An isoleucine on a β-strand, lying between a loop and a largely nonpolar helix face, marked the site addressed on the target, a putative kinase from Methylomicrobium. The starting design was a 64-residue minibinder that met this site with two helices. All structures were predicted, and every binding outcome was computed from them rather than measured.

Target sequence: MQGIILIGLQASGKTTFYFQQFAKTHIRLSMDMLKTRHRENLLLHACLEAKQPVVIDNTNPTRQERGKYIKGFKTHRFEVIGYYFAANLEACLKRNALRTGKGNIPEAGLKGTYNKLELPEYAEGFDQLYYVSIHHNHFKVEGWKHEIQ

Starting binder sequence: GRDPRRRKKDPDVEARTEKVARLLEAVFAEDIPSDYRAQFRRFLARFAQALRSASRRRSRRRGQ

The two are predicted to dock like this:
Amino acid sequence: MQGIILIGLQASGKTTFYFQQFAKTHIRLSMDMLKTRHRENLLLHACLEAKQPVVIDNTNPTRQERGKYIKGFKTHRFEVIGYYFAANLEACLKRNALRTGKGNIPEAGLKGTYNKLELPEYAEGFDQLYYVSIHHNHFKVEGWKHEIQ
Amino acid sequence: GRDPRRRKKDPDVEARTEKVARLLEAVFAEDIPSDYRAQFRRFLARFAQALRSASRRRSRRRGQ
Repeated sequence: MQGIILIGLQASGKTTFYFQQFAKTHIRLSMDMLKTRHRENLLLHACLEAKQPVVIDNTNPTRQERGKYIKGFKTHRFEVIGYYFAANLEACLKRNALRTGKGNIPEAGLKGTYNKLELPEYAEGFDQLYYVSIHHNHFKVEGWKHEIQ
Repeated sequence: GRDPRRRKKDPDVEARTEKVARLLEAVFAEDIPSDYRAQFRRFLARFAQALRSASRRRSRRRGQ
């Protein structure tokens, strides 16, 4: 069973990546969609109990925020996989400005996420880590390098 | 098995499974893609089965 954690700014491509790669096999959990932590916890618990593959499609900027998902996944013996999306603030601001409805957020929120962003580490409990960037409207996925910067 | 008839639904399992089902419907509202309906049905069935297994363990014993 895979527990996937997407990590990155709003408008960094996380949700598009989910639909391209995981939509047929994994349930998407997103606070944009669920609105409350209570709903997220309820659905996550159901996924863990049912051995349902799941993708956590939130910004997940800090080790602390990722830790609650990792703990739940490890407890239920899920493989924990992280996808870190390249933090190009200017590109994300441009994409966000083109969004309408629930996908559009104030620039301050995007900048705040950027300032909080902590690179993922295997020590958090990830079994696999990947780096994702956007190249000519396609995702490029690479293996994680311990020495990112 | 003792009774070859279909097993009765556990009301607690049904209520908890229905709560998750209503959550999925509320979150996806009128736009549940057809691909997701089959996936959600399978998910809810697995969740109900997991709850039944946990309920049996809590009963300790089937001495009825």

Design 1 introduced V20I/D35A/Q39N/F40L into the binder. V20 had rested on target L42 and A46, D35 had no stable partner, Q39 had hydrogen-bonded to the target backbone at A23 and I27, and F40 had covered target I27. The set was predicted to be advantageous and became the working design. N39 bonded to the target backbone at A23 and H26 and lay against target K24 and T25, while A35 also met target K24. I20 kept the same partners, and L40 only grazed target I27. Binder R16 gained a salt bridge to target E49, and binder R42 a hydrogen bond to the target K24 backbone. A closer fit to the target loop may explain the gain, although no mutation was isolated.

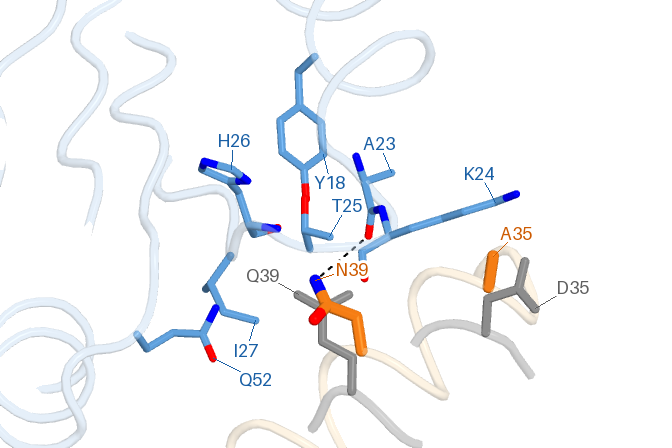
Q39N and D35A near target A23, K24, T25, H26 and I27, with old side chains gray, new ones orange and target residues blue. The close-ups each come from a single predicted structure, whose polar contacts are dashed; a bond that most other predictions lack is treated as absent in the text.

Design 2 added L23M/F28E/L40F/R46Q to the working design. L23 had contacted target R39 and L42, F28 had leaned on target M33, L40 had brushed target I27, and R46 had hydrogen-bonded to target Q52. By the model, this variant was far less likely to bind. It could not be placed reliably, so its contacts were unknown, but a charged glutamate facing methionine was a plausible liability.

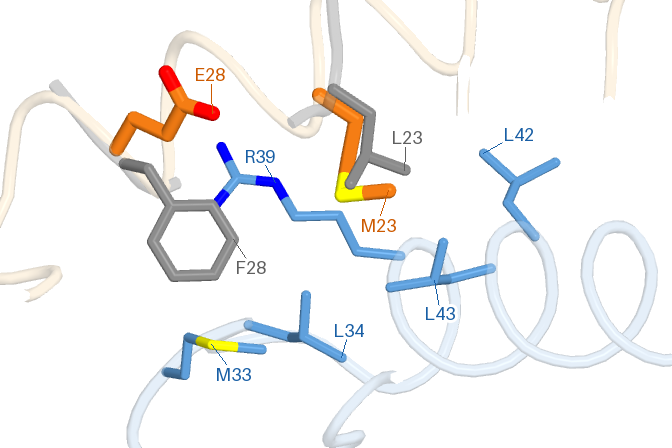
Binder L23M and F28E with target M33, L34, R39, L42 and L43.

Design 3 carried P4R/K8R/F47A/A50V. P4 and K8 had made no lasting contact, whereas F47 had spanned target A46, E49 and A50, with binder A50 just reaching the latter two. The mutations were predicted to be severely damaging, and no dependable binding mode emerged. Loss of the F47 ring, the only substantial contact among the four, was the likeliest cause.

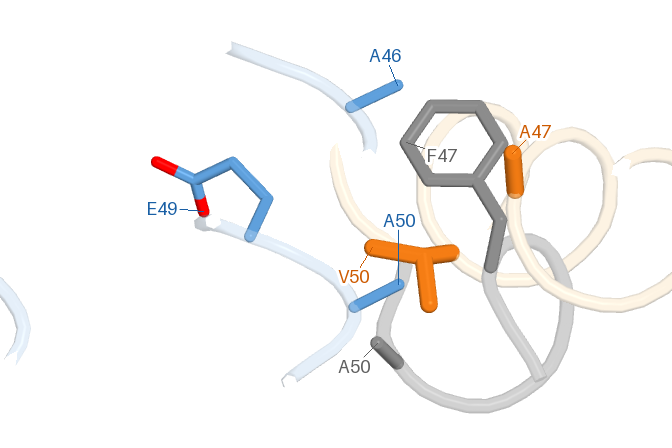
Binder F47A and A50V with target A46, E49 and A50.

In design 4, L23I/F47A altered the leucine lying on target R39 and L42 and the ring covering target A46, E49 and A50. The pair was predicted to destabilize the complex greatly. I23 kept only target R39, A47 had no steady partner, and the salt bridge from binder R16 to target E49 disappeared. Alanine was probably too small to replace the ring against the target helix.

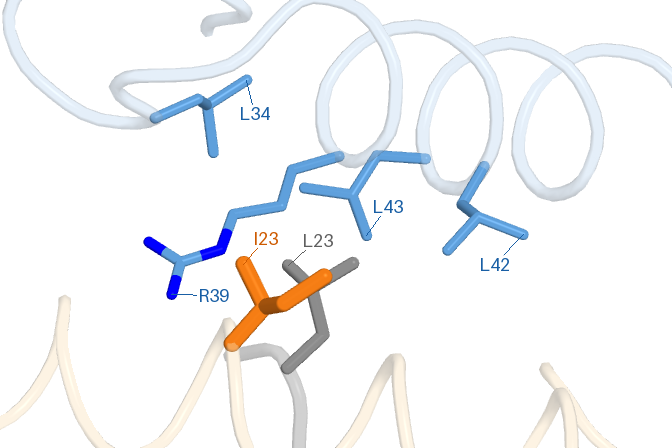
Binder L23I with target L34, R39, L42 and L43.

Design 5 combined I20V/L23Q/Y36T/F43L. I20 and L23 had shared target L42, and Y36 had touched target Y18 and A23 while bonding to the target R28 backbone. F43 had sat among target I27, L43, A46, C47 and Q52. Binding became much less likely in the model, which found no reliable arrangement. Shrinking three side chains and making a fourth polar presumably removed too much nonpolar surface.

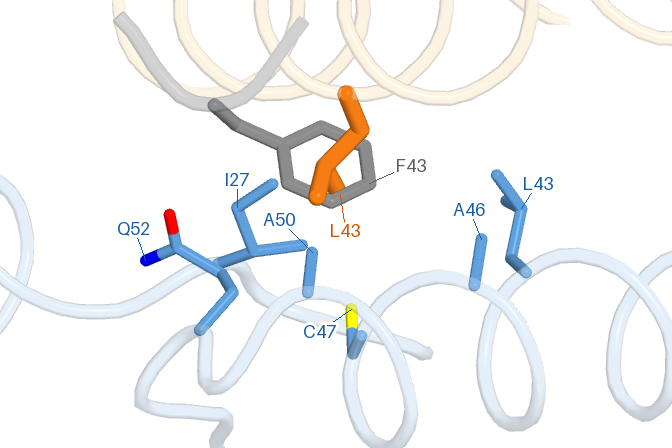
Binder F43L with target I27, L43, A46, C47, A50 and Q52.

Design 6 made K19R/F28L/N39V/A50P. K19 had lain on target L42, F28 on target M33 and N39 along the target loop, while binder A50 had skimmed target E49 and A50. The combination was predicted to be highly damaging. The binder shifted, leaving L28 and P50 without stable contacts and V39 only just reaching target I27. New salt bridges, from R19 to target E49 and from binder E30 to target R39, did not compensate. Proline may have distorted the second helix, and valine's side chain could not supply asparagine's hydrogen bonds.

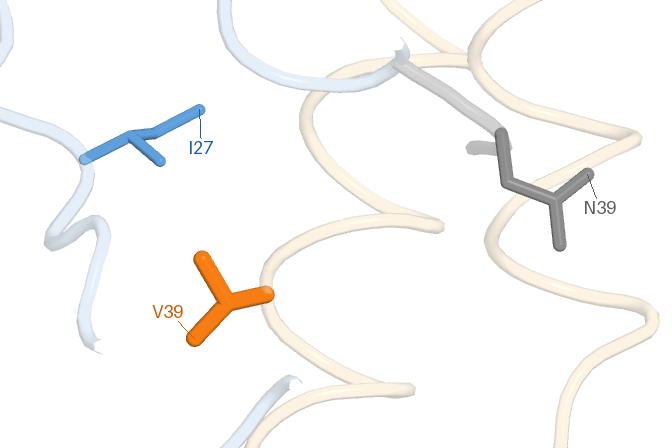
Binder N39V with target I27, the old binder laid onto the new pose.

Design 7, V27E/A54K, changed a valine nestled against target M33 and L34 and an alanine with no regular partner. It was predicted to destabilize the complex severely, and the binder's position became uncertain. The cost of burying a carboxylate against two nonpolar side chains was the most plausible reason.

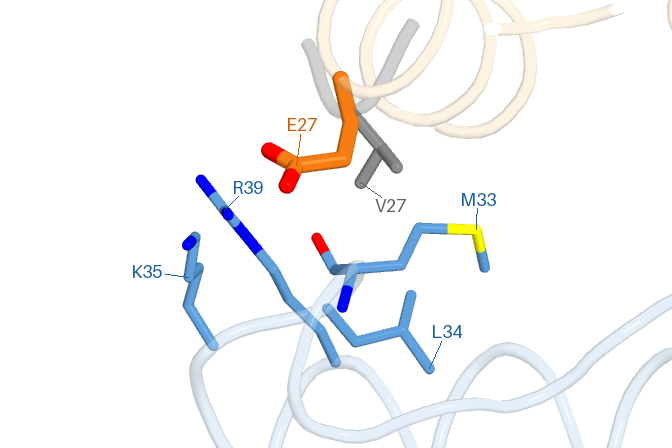
Binder V27E with target M33, L34, K35 and R39, the variant laid onto the earlier design's pose.

Design 8 introduced L23Q/F43R, where L23 had touched target R39 and L42, and F43 had filled the space between target I27 and the target helix. The model rated it far less likely to bind and gave no trustworthy placement. Both mutations put polar groups where hydrocarbon had packed, and arginine's charge probably suited that space especially poorly.

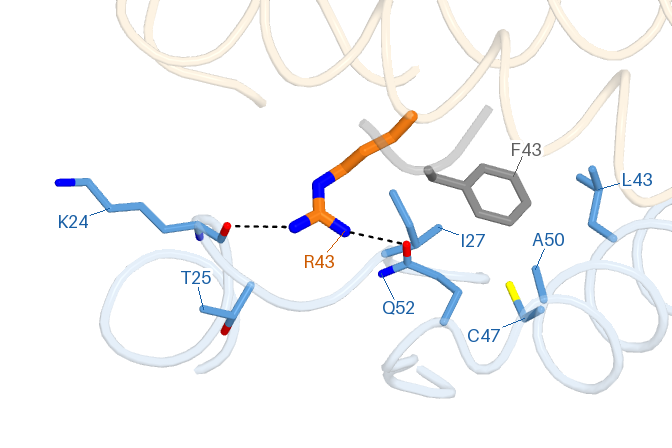
Binder F43R with target I27, L43, C47, A50 and Q52.

Design 9 carried L24M/N39M. L24 had contacted target L43, and N39 had bonded to the target backbone at A23 and H26. The pair was predicted to stabilize the complex and was carried forward in the working design. M24 made only marginal contact with target L43, while M39 lay along target T25, H26 and I27. Binder L23 and F28 now reached target L43, and binder Y36 hydrogen-bonded to target Y18, although the salt bridge to target E49 was lost. Better nonpolar packing appeared to outweigh the lost polar contacts, but the two mutations' shares could not be separated.

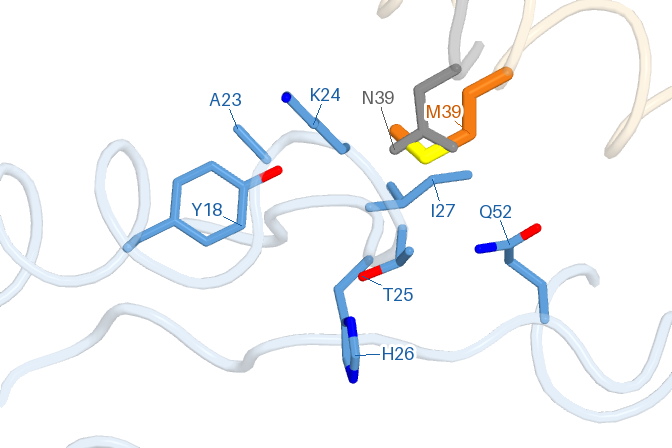
Binder N39M with target A23, K24, T25, H26 and I27.

In design 10, A50V/A54K replaced two binder alanines, the first grazing target E49 and the second lacking a steady contact. The mutations were predicted to be tolerated without benefit and were not kept. V50 remained peripheral, while K54 and binder R16 both formed salt bridges to target E49. Such ion pairs may add little at an interface edge, where water competes for the charges. The result also pointed to V27E as the harmful mutation in design 7.

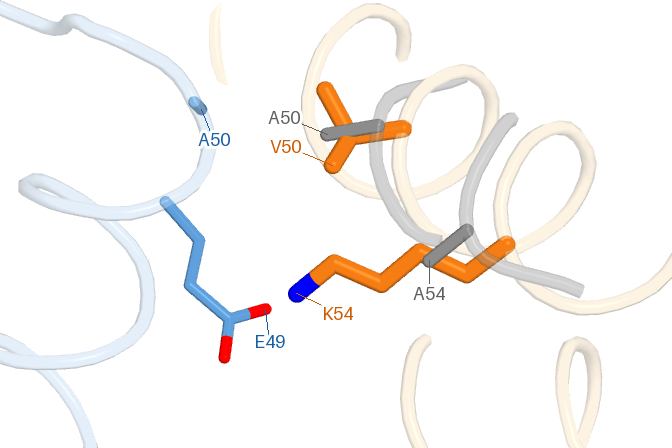
Binder A50V and A54K with target E49 and A50.

Design 11 made R16K/L23H/V27T/F28E. R16 had lightly touched target H45, while L23, V27 and F28 had together covered target M33, L34, R39 and L43. The predicted effect was very damaging, with no well-defined complex. Three polar replacements probably dismantled the binder's hydrophobic patch.

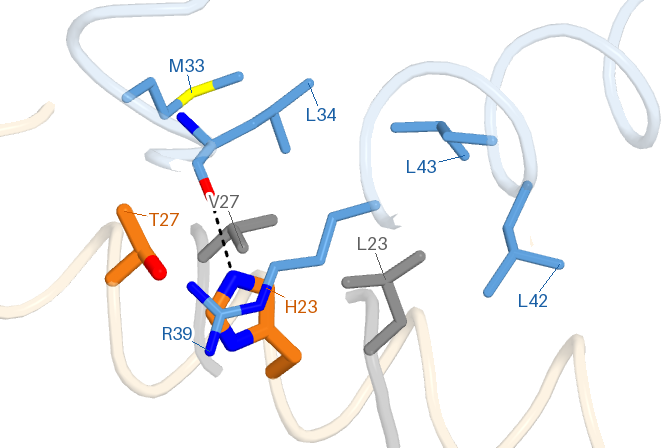
Binder L23H and V27T with target M33, L34, R39, L42 and L43.

Design 12 combined L23M/F28L/L40T/F47Y. L23 had met target R39 and L43, F28 target M33 and L43, L40 target I27, and F47 target A46 and E49. The variant was less likely to bind, by the model, though the drop was smaller than the earlier ones. M23, T40 and Y47 retained those partners, and M23 added target L42, but L28 scarcely reached target M33. Reduced coverage there, or threonine's hydroxyl beside target I27, could account for the loss.

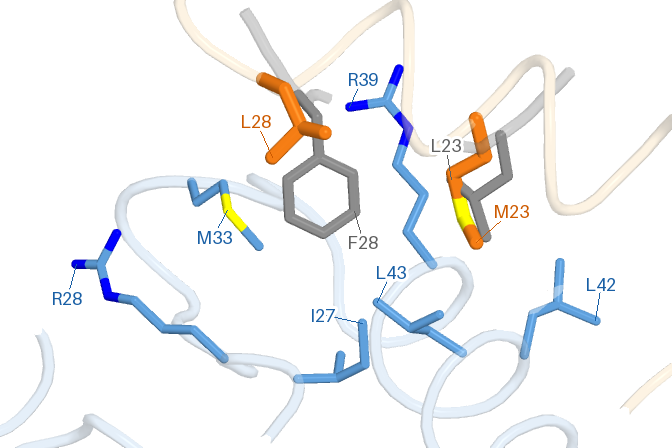
Binder L23M and F28L with target M33, R39, L42 and L43.

Design 13 introduced K8R/V27L/M39N/S59R. V27 had contacted target M33, L34 and R39, and M39 target T25, H26 and I27, while K8 and S59 had no consistent partners. Strong destabilization of the complex was predicted. Neither arginine engaged the target, L27 lost target R39, and N39 recovered its backbone hydrogen bonds. Binder F28 and F43 both lost target L43, suggesting that the bulkier leucine, the removal of methionine or both had disturbed the central packing.

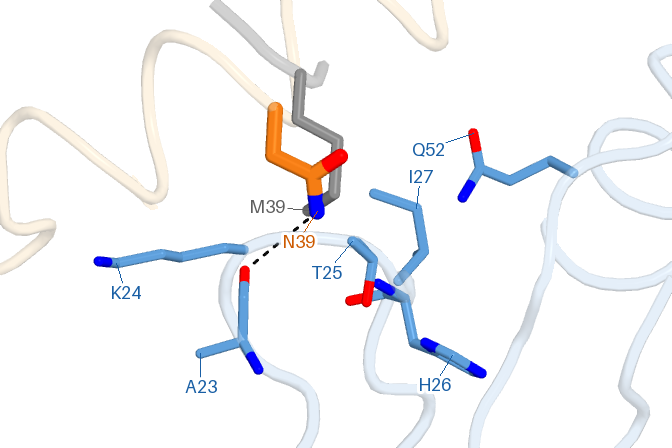
Binder M39N with target A23, K24, T25, H26, I27 and Q52.

Design 14, K8R/L23I, changed the unengaged lysine and the leucine resting on target R39 and L43. It was predicted to be tolerated, with no clear gain, and the working design stood. R8 stayed free, while I23 kept both partners and added target L42. A similarly sized aliphatic side chain apparently sufficed, which implicated F47A in design 4.

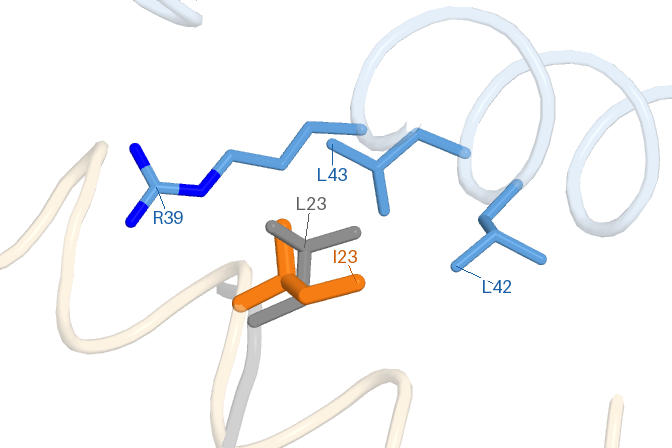
Binder L23I with target R39, L42 and L43.

Design 15 carried K19P/F28M/Y36F/F43L. K19 had touched target L42, F28 had touched target M33 and L43, Y36 had hydrogen-bonded to target Y18 and R28, and F43 had bridged the target's strand and helix. The model made binding far less likely. P19 still met target L42, but M28 lost steady contact, F36 traded hydrogen bonds for packing on target I27, R28 and M33, and binder L43 missed target L43 and A50. These losses and a proline within the first helix may all have contributed.

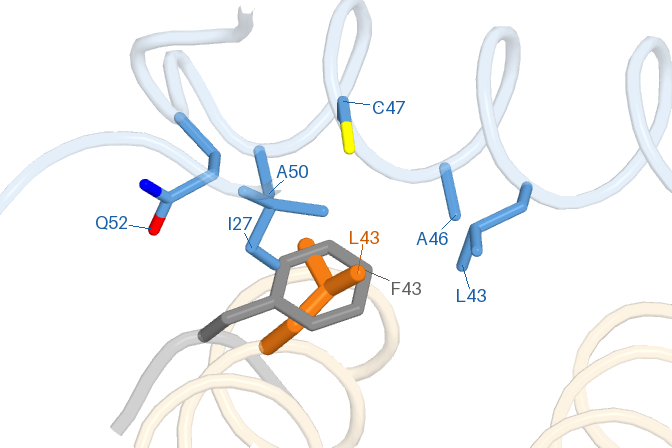
Binder F43L among target I27, L43, A46, C47, A50 and Q52.

In design 16, V27E/M39N replaced the valine on target M33, L34 and R39 and the methionine along target T25, H26 and I27. The pair was predicted to be severely damaging, and the binder had no reliable position. As in design 7, glutamate seemed incompatible with this patch, despite the nearby positive charge of target R39.

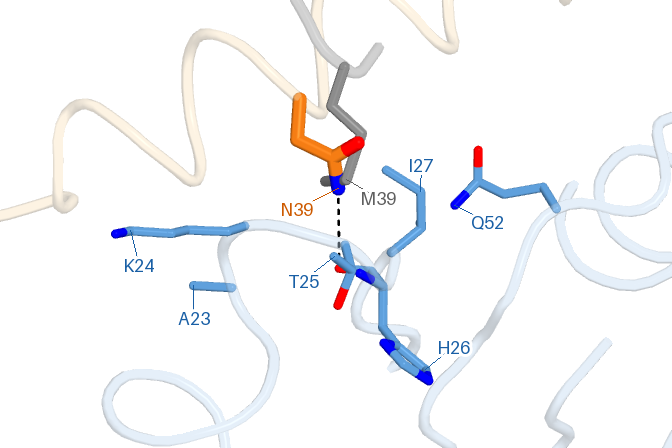
Binder M39N beside target A23, K24, T25, H26 and I27.

Design 17 made K19E/L23I/M39N/F47A. K19 had contacted target L42, L23 target R39 and L43, M39 target T25 through I27, and F47 target A46 and E49. The set was predicted to destabilize the complex sharply. E19 gained a hydrogen bond to target H38, but I23 kept only target R39, N39 touched target K24 and T25 without hydrogen bonds, and A47 hardly reached the target helix. The resemblance to design 4 again suggested a cost for removing the ring.

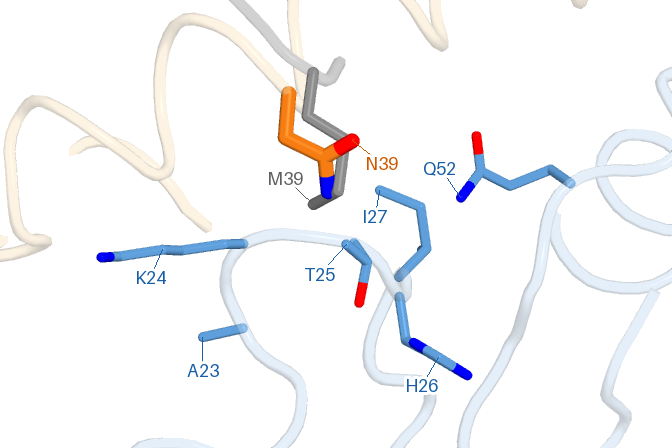
Binder M39N near target K24, T25, H26, I27 and Q52.

Design 18 introduced D12E/A50V, where D12 had no persistent contact and binder A50 had brushed target E49. Predicted binding was essentially unchanged, and neither mutation was kept. E12 remained unengaged and V50 only skimmed target E49 and A50. Binder R16 regained its salt bridge to target E49, again with no apparent benefit.

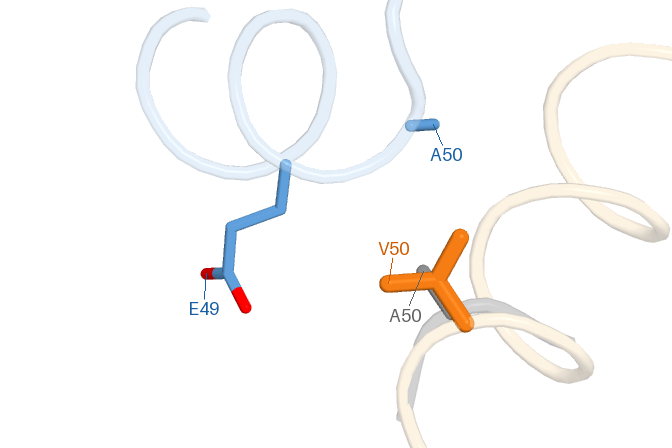
Binder A50V with target E49 and A50.

The best overall was design 9, which differed from the start by V20I/L24M/D35A/Q39M/F40L. By the model, it was far more likely to bind than the starting design, and its interface was predicted with confidence.

Final binder sequence: GRDPRRRKKDPDVEARTEKIARLMEAVFAEDIPSAYRAMLRRFLARFAQALRSASRRRSRRRGQ

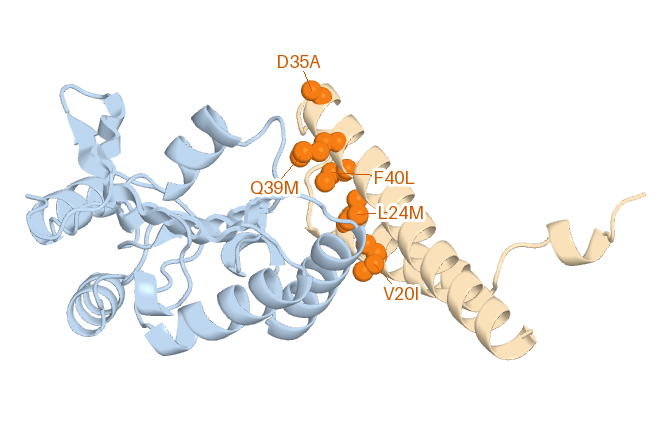
The final complex, with the target pale blue, the binder pale orange and side chains that differ from the start as orange spheres.

Overall, the predictions favored a continuous nonpolar face across both binder helices. On the second helix, this meant aromatic rings at binder F43, between target I27 and the target helix, and at F47, over target A46 and E49, with M39 and L40 against target I27. On the first helix and adjoining loop, it meant I20 on target L42 and A46, leucine or isoleucine at position 23, a compact valine at 27 against target M33 and L34, and phenylalanine at 28. Binder Y36 and R46 supplied flanking hydrogen bonds, although their value was never tested alone. The predictions disfavored designs with polar or charged side chains at binder positions 23, 27, 28 or 43, smaller replacements for the interface rings, reversal of M39 to asparagine, or proline within a helix, and they did not reward extra salt bridges to target E49.